# Mutating a minibinder against a Streptomyces anti-sigma factor antagonist

The binder covered a surface of the Streptomyces anti-sigma factor antagonist made of helices and neighboring loops. Aspartates and phenylalanines lay in the loops, while the helices presented nonpolar side chains alongside arginines. All structures and outcomes here are computational predictions, and none was measured in an assay.

Target sequence: MLEFRGDIDIAAAVELTPLLDAVTQRPAPRIVIDLRQVDFFDCSGLRLLTRARSRVLDHGGRIHLVCTHPLTLRVLRITGVAEVLPPRAGMAEALGSPGAASGRP

Starting design, a helical minibinder of 78 residues: MSEELLAELLRTAKRLYQTAKKSKNDEDLRVLAKFIIRSLERVARRTGRDTREIYERLYSTFRGTPFAEILREVLEEQ

A script chose the mutations, all in the binder. Each mutant was built from the best design so far and compared with it.

## F35E

Binder F35, in helix 2, rested against target F41, D42, C43 and V75. Replacing it with glutamate was expected to hurt binding severely, and the mutation was dropped. No reliable bound arrangement emerged. Exchanging a nonpolar ring for a negative charge beside target D42 was probably costly.

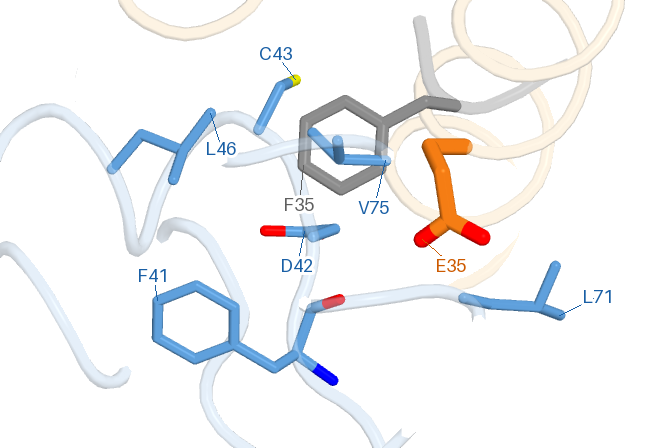
F35E near target F41, D42, C43 and V75, with the old side chain gray, the new one orange and target residues blue. Each close-up shows one of several predicted models, with close polar atoms joined by dashes; the discussion ignores those that don't recur across predictions.

## V31L and R42E

In helix 2, V31 touched target R74 and I78, while R42 formed salt bridges with target D7 and D9 and lay against F40. The pair was expected to hurt greatly and was discarded. L31 traded target I78 for V75, and binder F35 gained target L46. E42 lost the salt bridges and put a negative charge near target D9, a plausible cause, though this mutant could not separate the mutations.

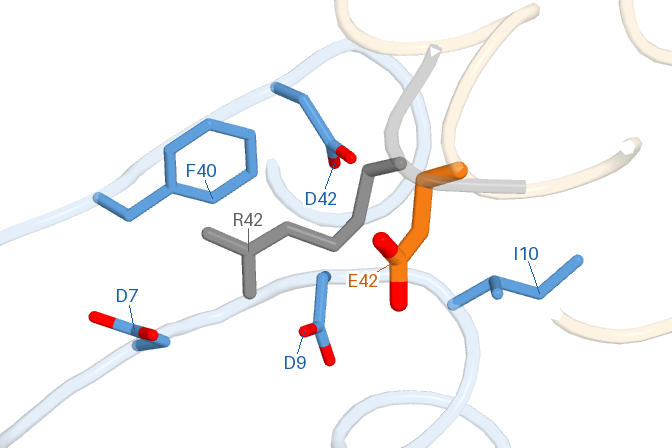
R42E beside target D7, D9 and F40.

## F35M and S39L

Binder F35 sat against target F41, D42, C43 and V75. One turn along, S39 touched target D42 and C43 and hydrogen-bonded to the C43 backbone. With methionine and leucine there, the prediction was that binding would be badly hurt, so neither stayed. The complex could not be modelled confidently. Methionine lacks the flat ring and leucine the hydroxyl, and either loss may have mattered.

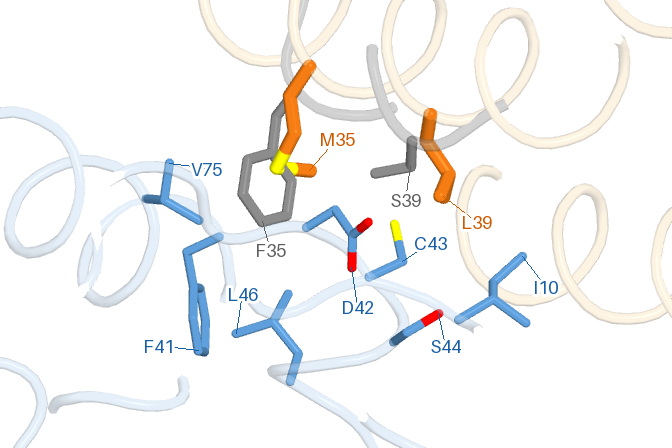
F35M and S39L around target F41, D42, C43 and S44.

## L16F and R46I

L16, in helix 1, contacted target L46 and T79. R46, in helix 2, made a salt bridge with target D9 and touched I10 and A11. Together the mutations were expected to help, and this mutant became the best design so far. F16 additionally reached target C43, I46 lay against target D9 and I10, and binder F35 picked up target L46. Fuller nonpolar packing may have outweighed the lost salt bridge, but neither mutation was tried alone.

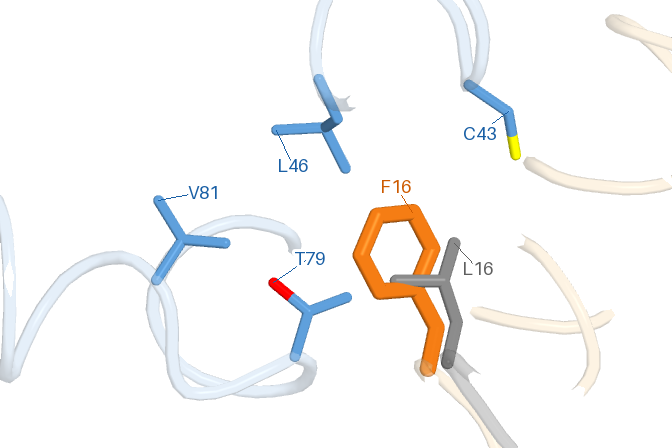
L16F among target C43, L46 and T79.

## E8V

E8, in helix 1, leaned on target R47 and formed a salt bridge with it. Valine was expected to make little difference and was not adopted. V8 still touched R47, while binder I46 lost contact with target I10. The salt bridge seemed dispensable, as charge pairs exposed to water often are.

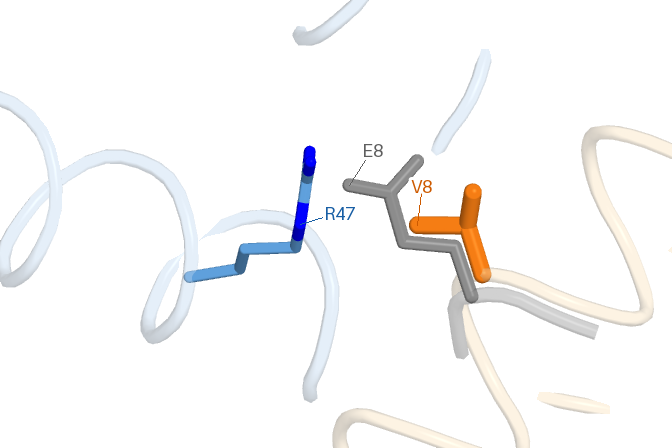
E8V next to target R47.

## F35Y and R42Q

Binder F35 now contacted target F41, D42, C43, L46 and V75, and R42 still paired with target D7 and D9. Tyrosine and glutamine together were expected to hurt substantially and were set aside. Y35 kept the ring's contacts and added hydrogen bonds to the backbone of target F41, D42 and C43, while binder R38 lost its bond to F41. Q42 hydrogen-bonded to target D9 but offered no charge. The new bonds apparently could not offset the lost salt bridges, the cost of burying a hydroxyl, or both.

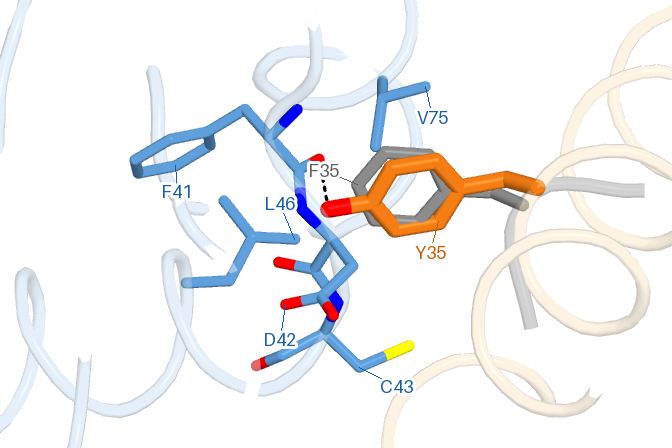
F35Y against target F41, D42, C43, L46 and V75.

## R42E

Binder R42, which bridged to target D7 and D9 and touched F40, was changed to glutamate on its own. The reversal was expected to hurt heavily, so arginine remained. E42 contacted only target D9, bringing like charges together. Repulsion in place of attraction was the likely reason, and could have been enough to explain the earlier result with V31L.

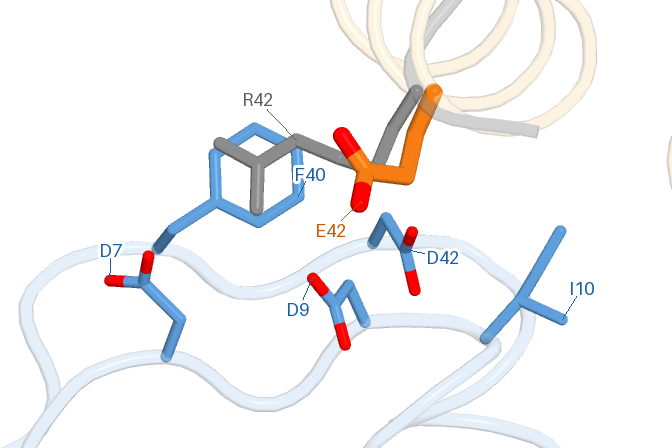
R42E facing target D7, D9 and F40.

## F35L and R42T

Leucine replaced the binder ring that lay over target F41 to C43, L46 and V75, and threonine replaced the arginine paired with target D7 and D9. This combination was expected to hurt and was not kept. L35 held target D42, C43 and V75 but lost F41 and L46. T42 touched target D9 and I10 without salt bridges. Binder R38 also lost its backbone hydrogen bond, and V43 its contact with target I10. The penalty was smaller than with tyrosine and glutamine, perhaps because position 35 stayed wholly nonpolar.

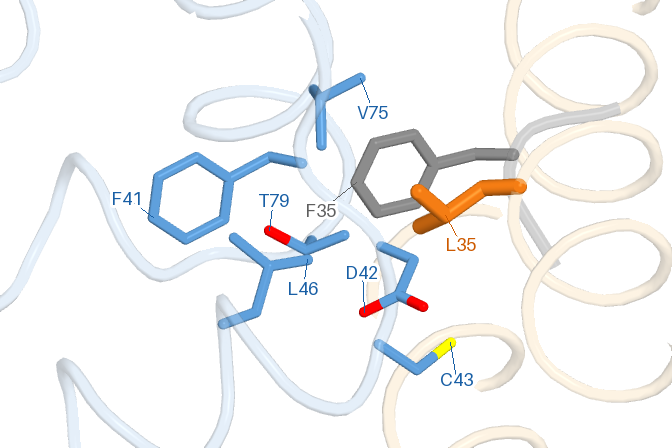
F35L near target F41, D42, C43, L46 and V75.

## E27Y and S39N

E27, in helix 2, only grazed target R74, whereas S39 nestled against target D42 and C43 and bonded to the C43 backbone. The double mutant was expected to hurt binding sharply and went no further. Its placement on the target was too uncertain to read contacts from. Crowding by asparagine seemed the likelier cause, given how little E27 touched, but that remained an inference.

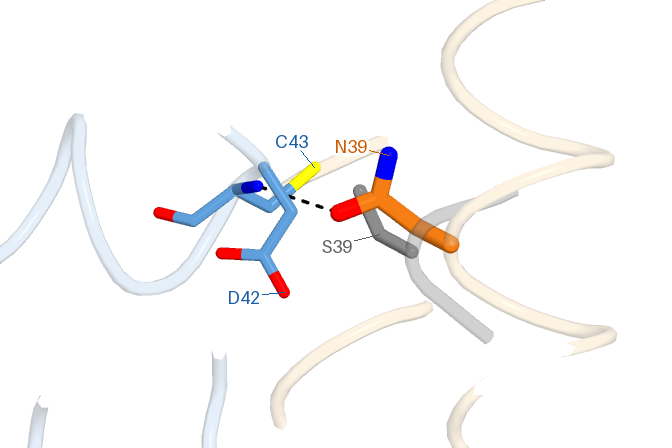
S39N beside target D42 and C43.

## F35N and R42M

Binder F35 covered the target patch around C43, L46 and V75, and R42 supplied the charge opposite target D7 and D9. Swapping in asparagine and methionine was expected to hurt a great deal, and both were rejected. N35 hydrogen-bonded to the target's F41 and C43 backbone but packed only against D42, while M42 touched target D9 and I10. Binder S39 gained a hydrogen bond to target D42, and binder R38, S39 and I46 each gave up a contact. Polar bonds again seemed poor compensation for a ring and a charge.

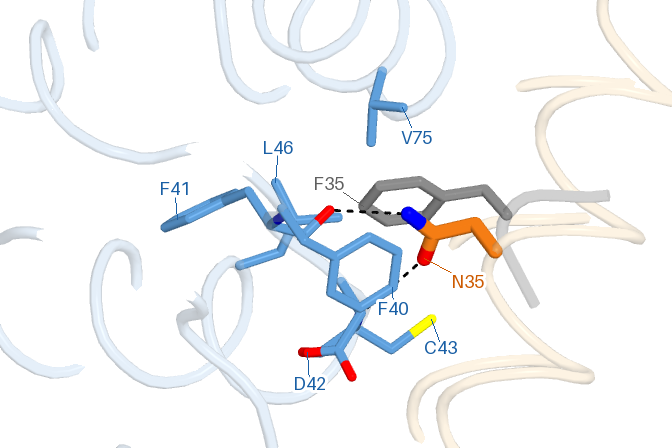
F35N near target F41, D42, C43, L46 and V75.

## S39H

Binder S39, set against target D42 and C43 and bonded to the C43 backbone, became histidine. On its own, this was expected to hurt considerably, and serine was retained. H39 preserved the backbone bond, reached target I10 and S44, and hydrogen-bonded to S44. These added contacts did not explain the result. The ring may have been too bulky for a spot where the chains came close.

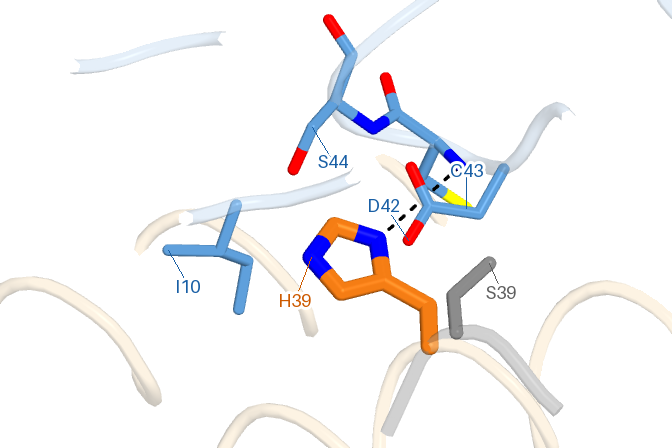
S39H among target I10, D42, C43 and S44.

## E27W and F35V

Binder E27 brushed target R74, and F35 spanned target F41 to C43, L46 and V75. Predictions had the tryptophan and valine pair hurting binding, so it was left behind. W27 remained marginal to the interface, and V35 reached only target D42. Binder S39 gained a hydrogen bond to D42, but V31 lost target R74 and R38 lost its bond to target F41. Valine was probably too short to fill the ring's space.

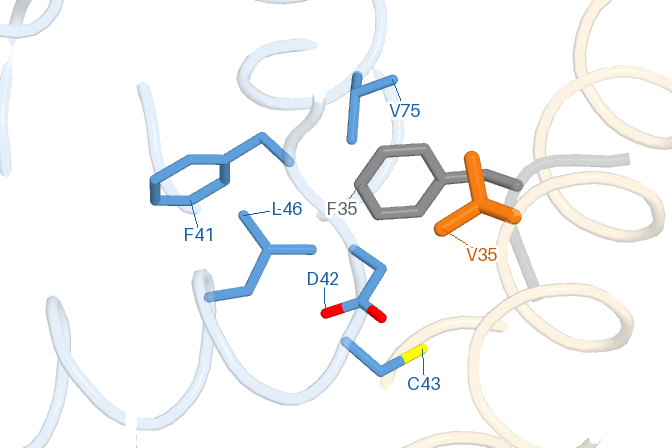
F35V with target F41, D42, C43, L46 and V75.

## D28K and V31K

In helix 2, D28 formed salt bridges with target R74 and R77 and touched I78, while V31 lay against R74 and I78. Lysines at both positions were expected to hurt severely and were abandoned. No dependable complex was predicted. Positive charges facing the target's arginines probably repelled them, although each lysine's share was unknown.

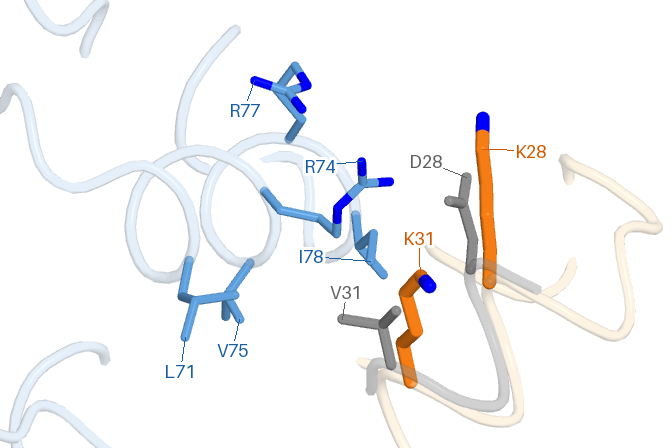
D28K and V31K opposite target R74, R77 and I78.

## E27D and R38S

Binder E27 skimmed target R74. R38, also in helix 2, rested on target F40 and hydrogen-bonded to the F41 backbone. The pair was expected neither to help nor to hurt, and the best design so far stood. D27 stayed peripheral, and S38 scarcely reached F40. The R38 hydrogen bond therefore looked inessential, suggesting that its loss in earlier mutants was incidental.

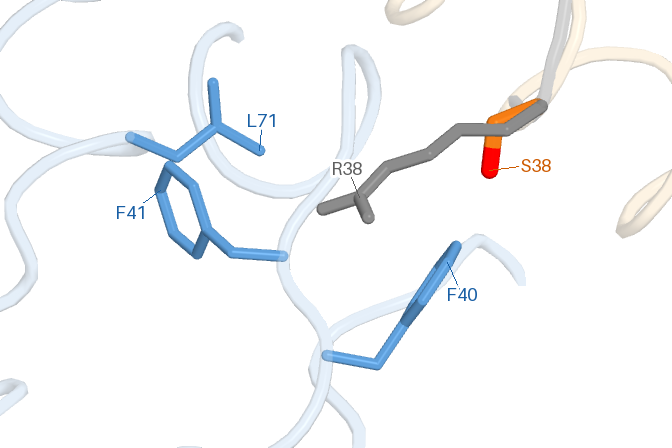
R38S near target F40 and F41.

## L5H and V31F

L5, in helix 1, touched target I10, and V31 contacted target R74 and I78. These mutations were expected to help, and both were carried forward. H5 still lay against I10. F31 kept valine's partners and added target L71 and V75, spreading across the nonpolar face of that helix. The wider coverage was a plausible source of the gain, though a contribution from histidine could not be excluded.

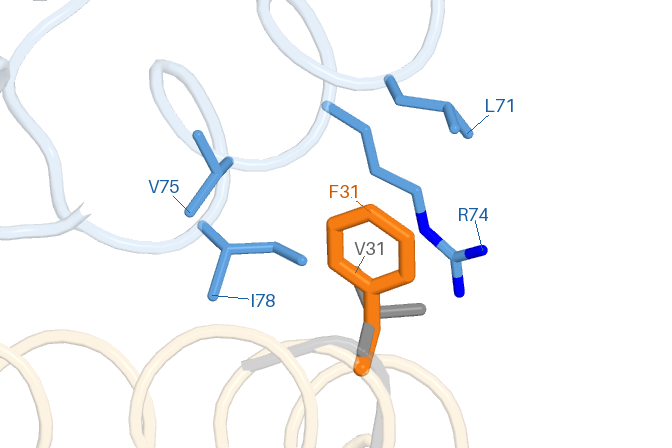
V31F against target L71, R74, V75 and I78.

## E8D and L9W

In helix 1, E8 leaned on target R47 and paired with its charge, and L9 touched target C43. Aspartate and tryptophan were expected to hurt, so neither was taken up. D8 kept the salt bridge but not the packing. W9 added target I10 and a hydrogen bond to S44, yet binder S39 lost both its packing and its hydrogen bond with target C43. The large indole may have displaced that serine.

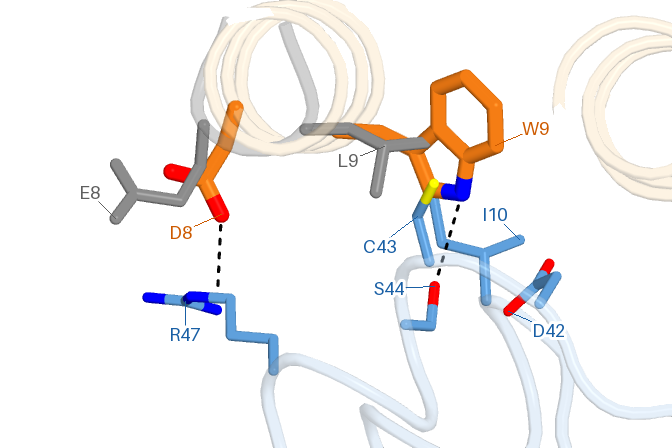
E8D and L9W near target I10, C43, S44 and R47.

## F35W and S39T

Binder F35 packed across target F41 to C43, L46 and V75, next to S39 and its bond to the C43 backbone. Enlarging both was expected to hurt badly, and the mutant was discarded. W35 exchanged packing on target F41 for a hydrogen bond to its backbone, which binder R38 lost. T39 kept serine's contacts, while binder L9 and R42 gained packing on target S44 and D7, respectively. The contacts hardly accounted for so large a penalty, though overcrowding was possible.

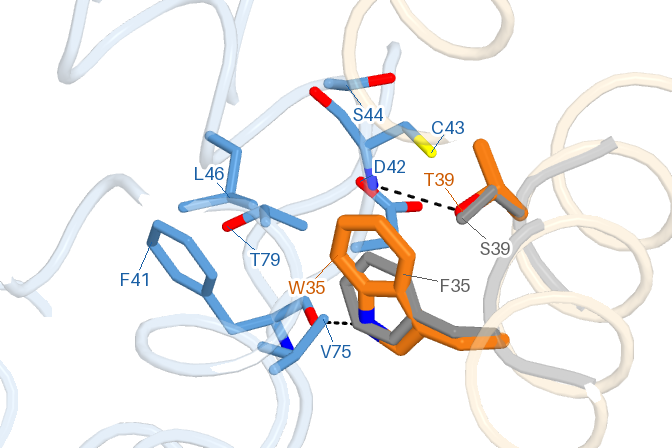
F35W and S39T around target F41, D42, C43, L46 and V75.

## V43F

V43, in helix 2, touched target I10. Phenylalanine here was expected to help, and the mutant became the best design so far. F43 had the same partner, so no new contact explained the gain. The larger ring probably covered more of the isoleucine's nonpolar surface.

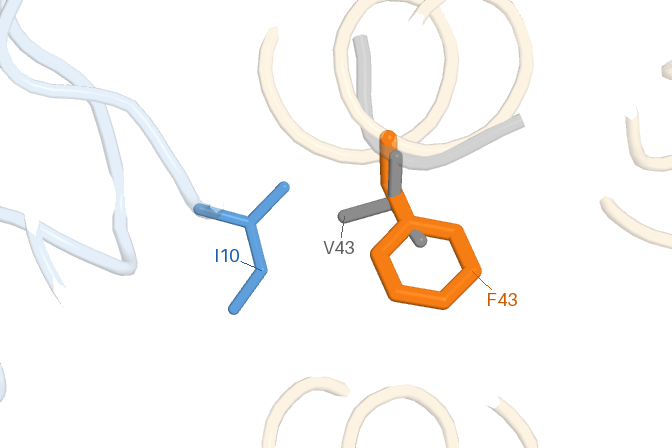
V43F against target I10.

## R38A and R57Q

Binder R38 lay on target F40 and bonded to the F41 backbone, while R57, in helix 3, had no lasting contact with the target. Expected binding was essentially unchanged, and the mutations were not retained. A38 made only glancing contact with F40, and Q57 stayed out of the interface. As with serine, shortening residue 38 seemed to cost little.

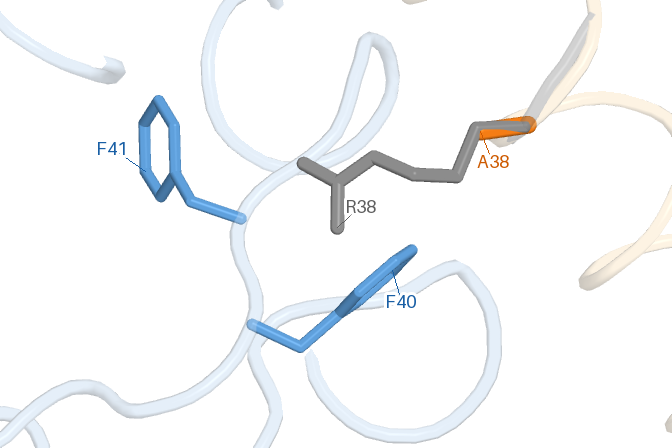
R38A near target F40 and F41.

## The final design

The best design overall carried L5H, L16F, V31F, V43F and R46I. It was predicted to bind far better than the starting design, with a confidently modelled interface.

Final sequence: MSEEHLAELLRTAKRFYQTAKKSKNDEDLRFLAKFIIRSLERFARITGRDTREIYERLYSTFRGTPFAEILREVLEEQ

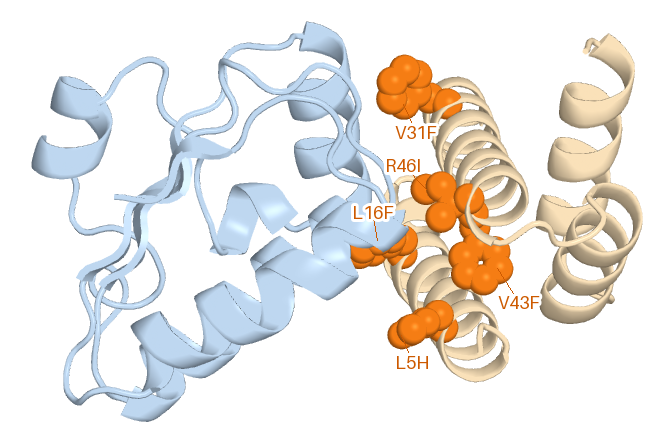
The final complex, with the target pale blue, the binder pale orange and side chains that differ from the start as orange spheres.

## What this target wants from a binder

The predictions favored phenylalanine at binder position 35, over target F41 to C43, L46 and V75, and a small serine at 39, bonded to the target's C43 backbone. Every mutant that altered either was expected to hurt, although only F35E and S39H were tried alone.

Around that center, they favored large nonpolar side chains: binder F43 on target I10, F16 on target C43, L46 and T79, and F31 on target L71, R74, V75 and I78. Only F43 was isolated, since F16 arrived with I46 and F31 with H5.

The predictions also favored complementary charge, with arginine at binder 42 facing target D7 and D9 and, on less direct evidence, aspartate at 28 facing target R74 and R77. The salt bridge from binder E8 and the long side chain at 38 appeared optional.

They disfavored negative charge at binder 35 or 42, paired lysines at 28 and 31, and added bulk at 39 or, probably, 9. Extra hydrogen bonds did not rescue any mutant that altered the ring at 35 or the serine at 39.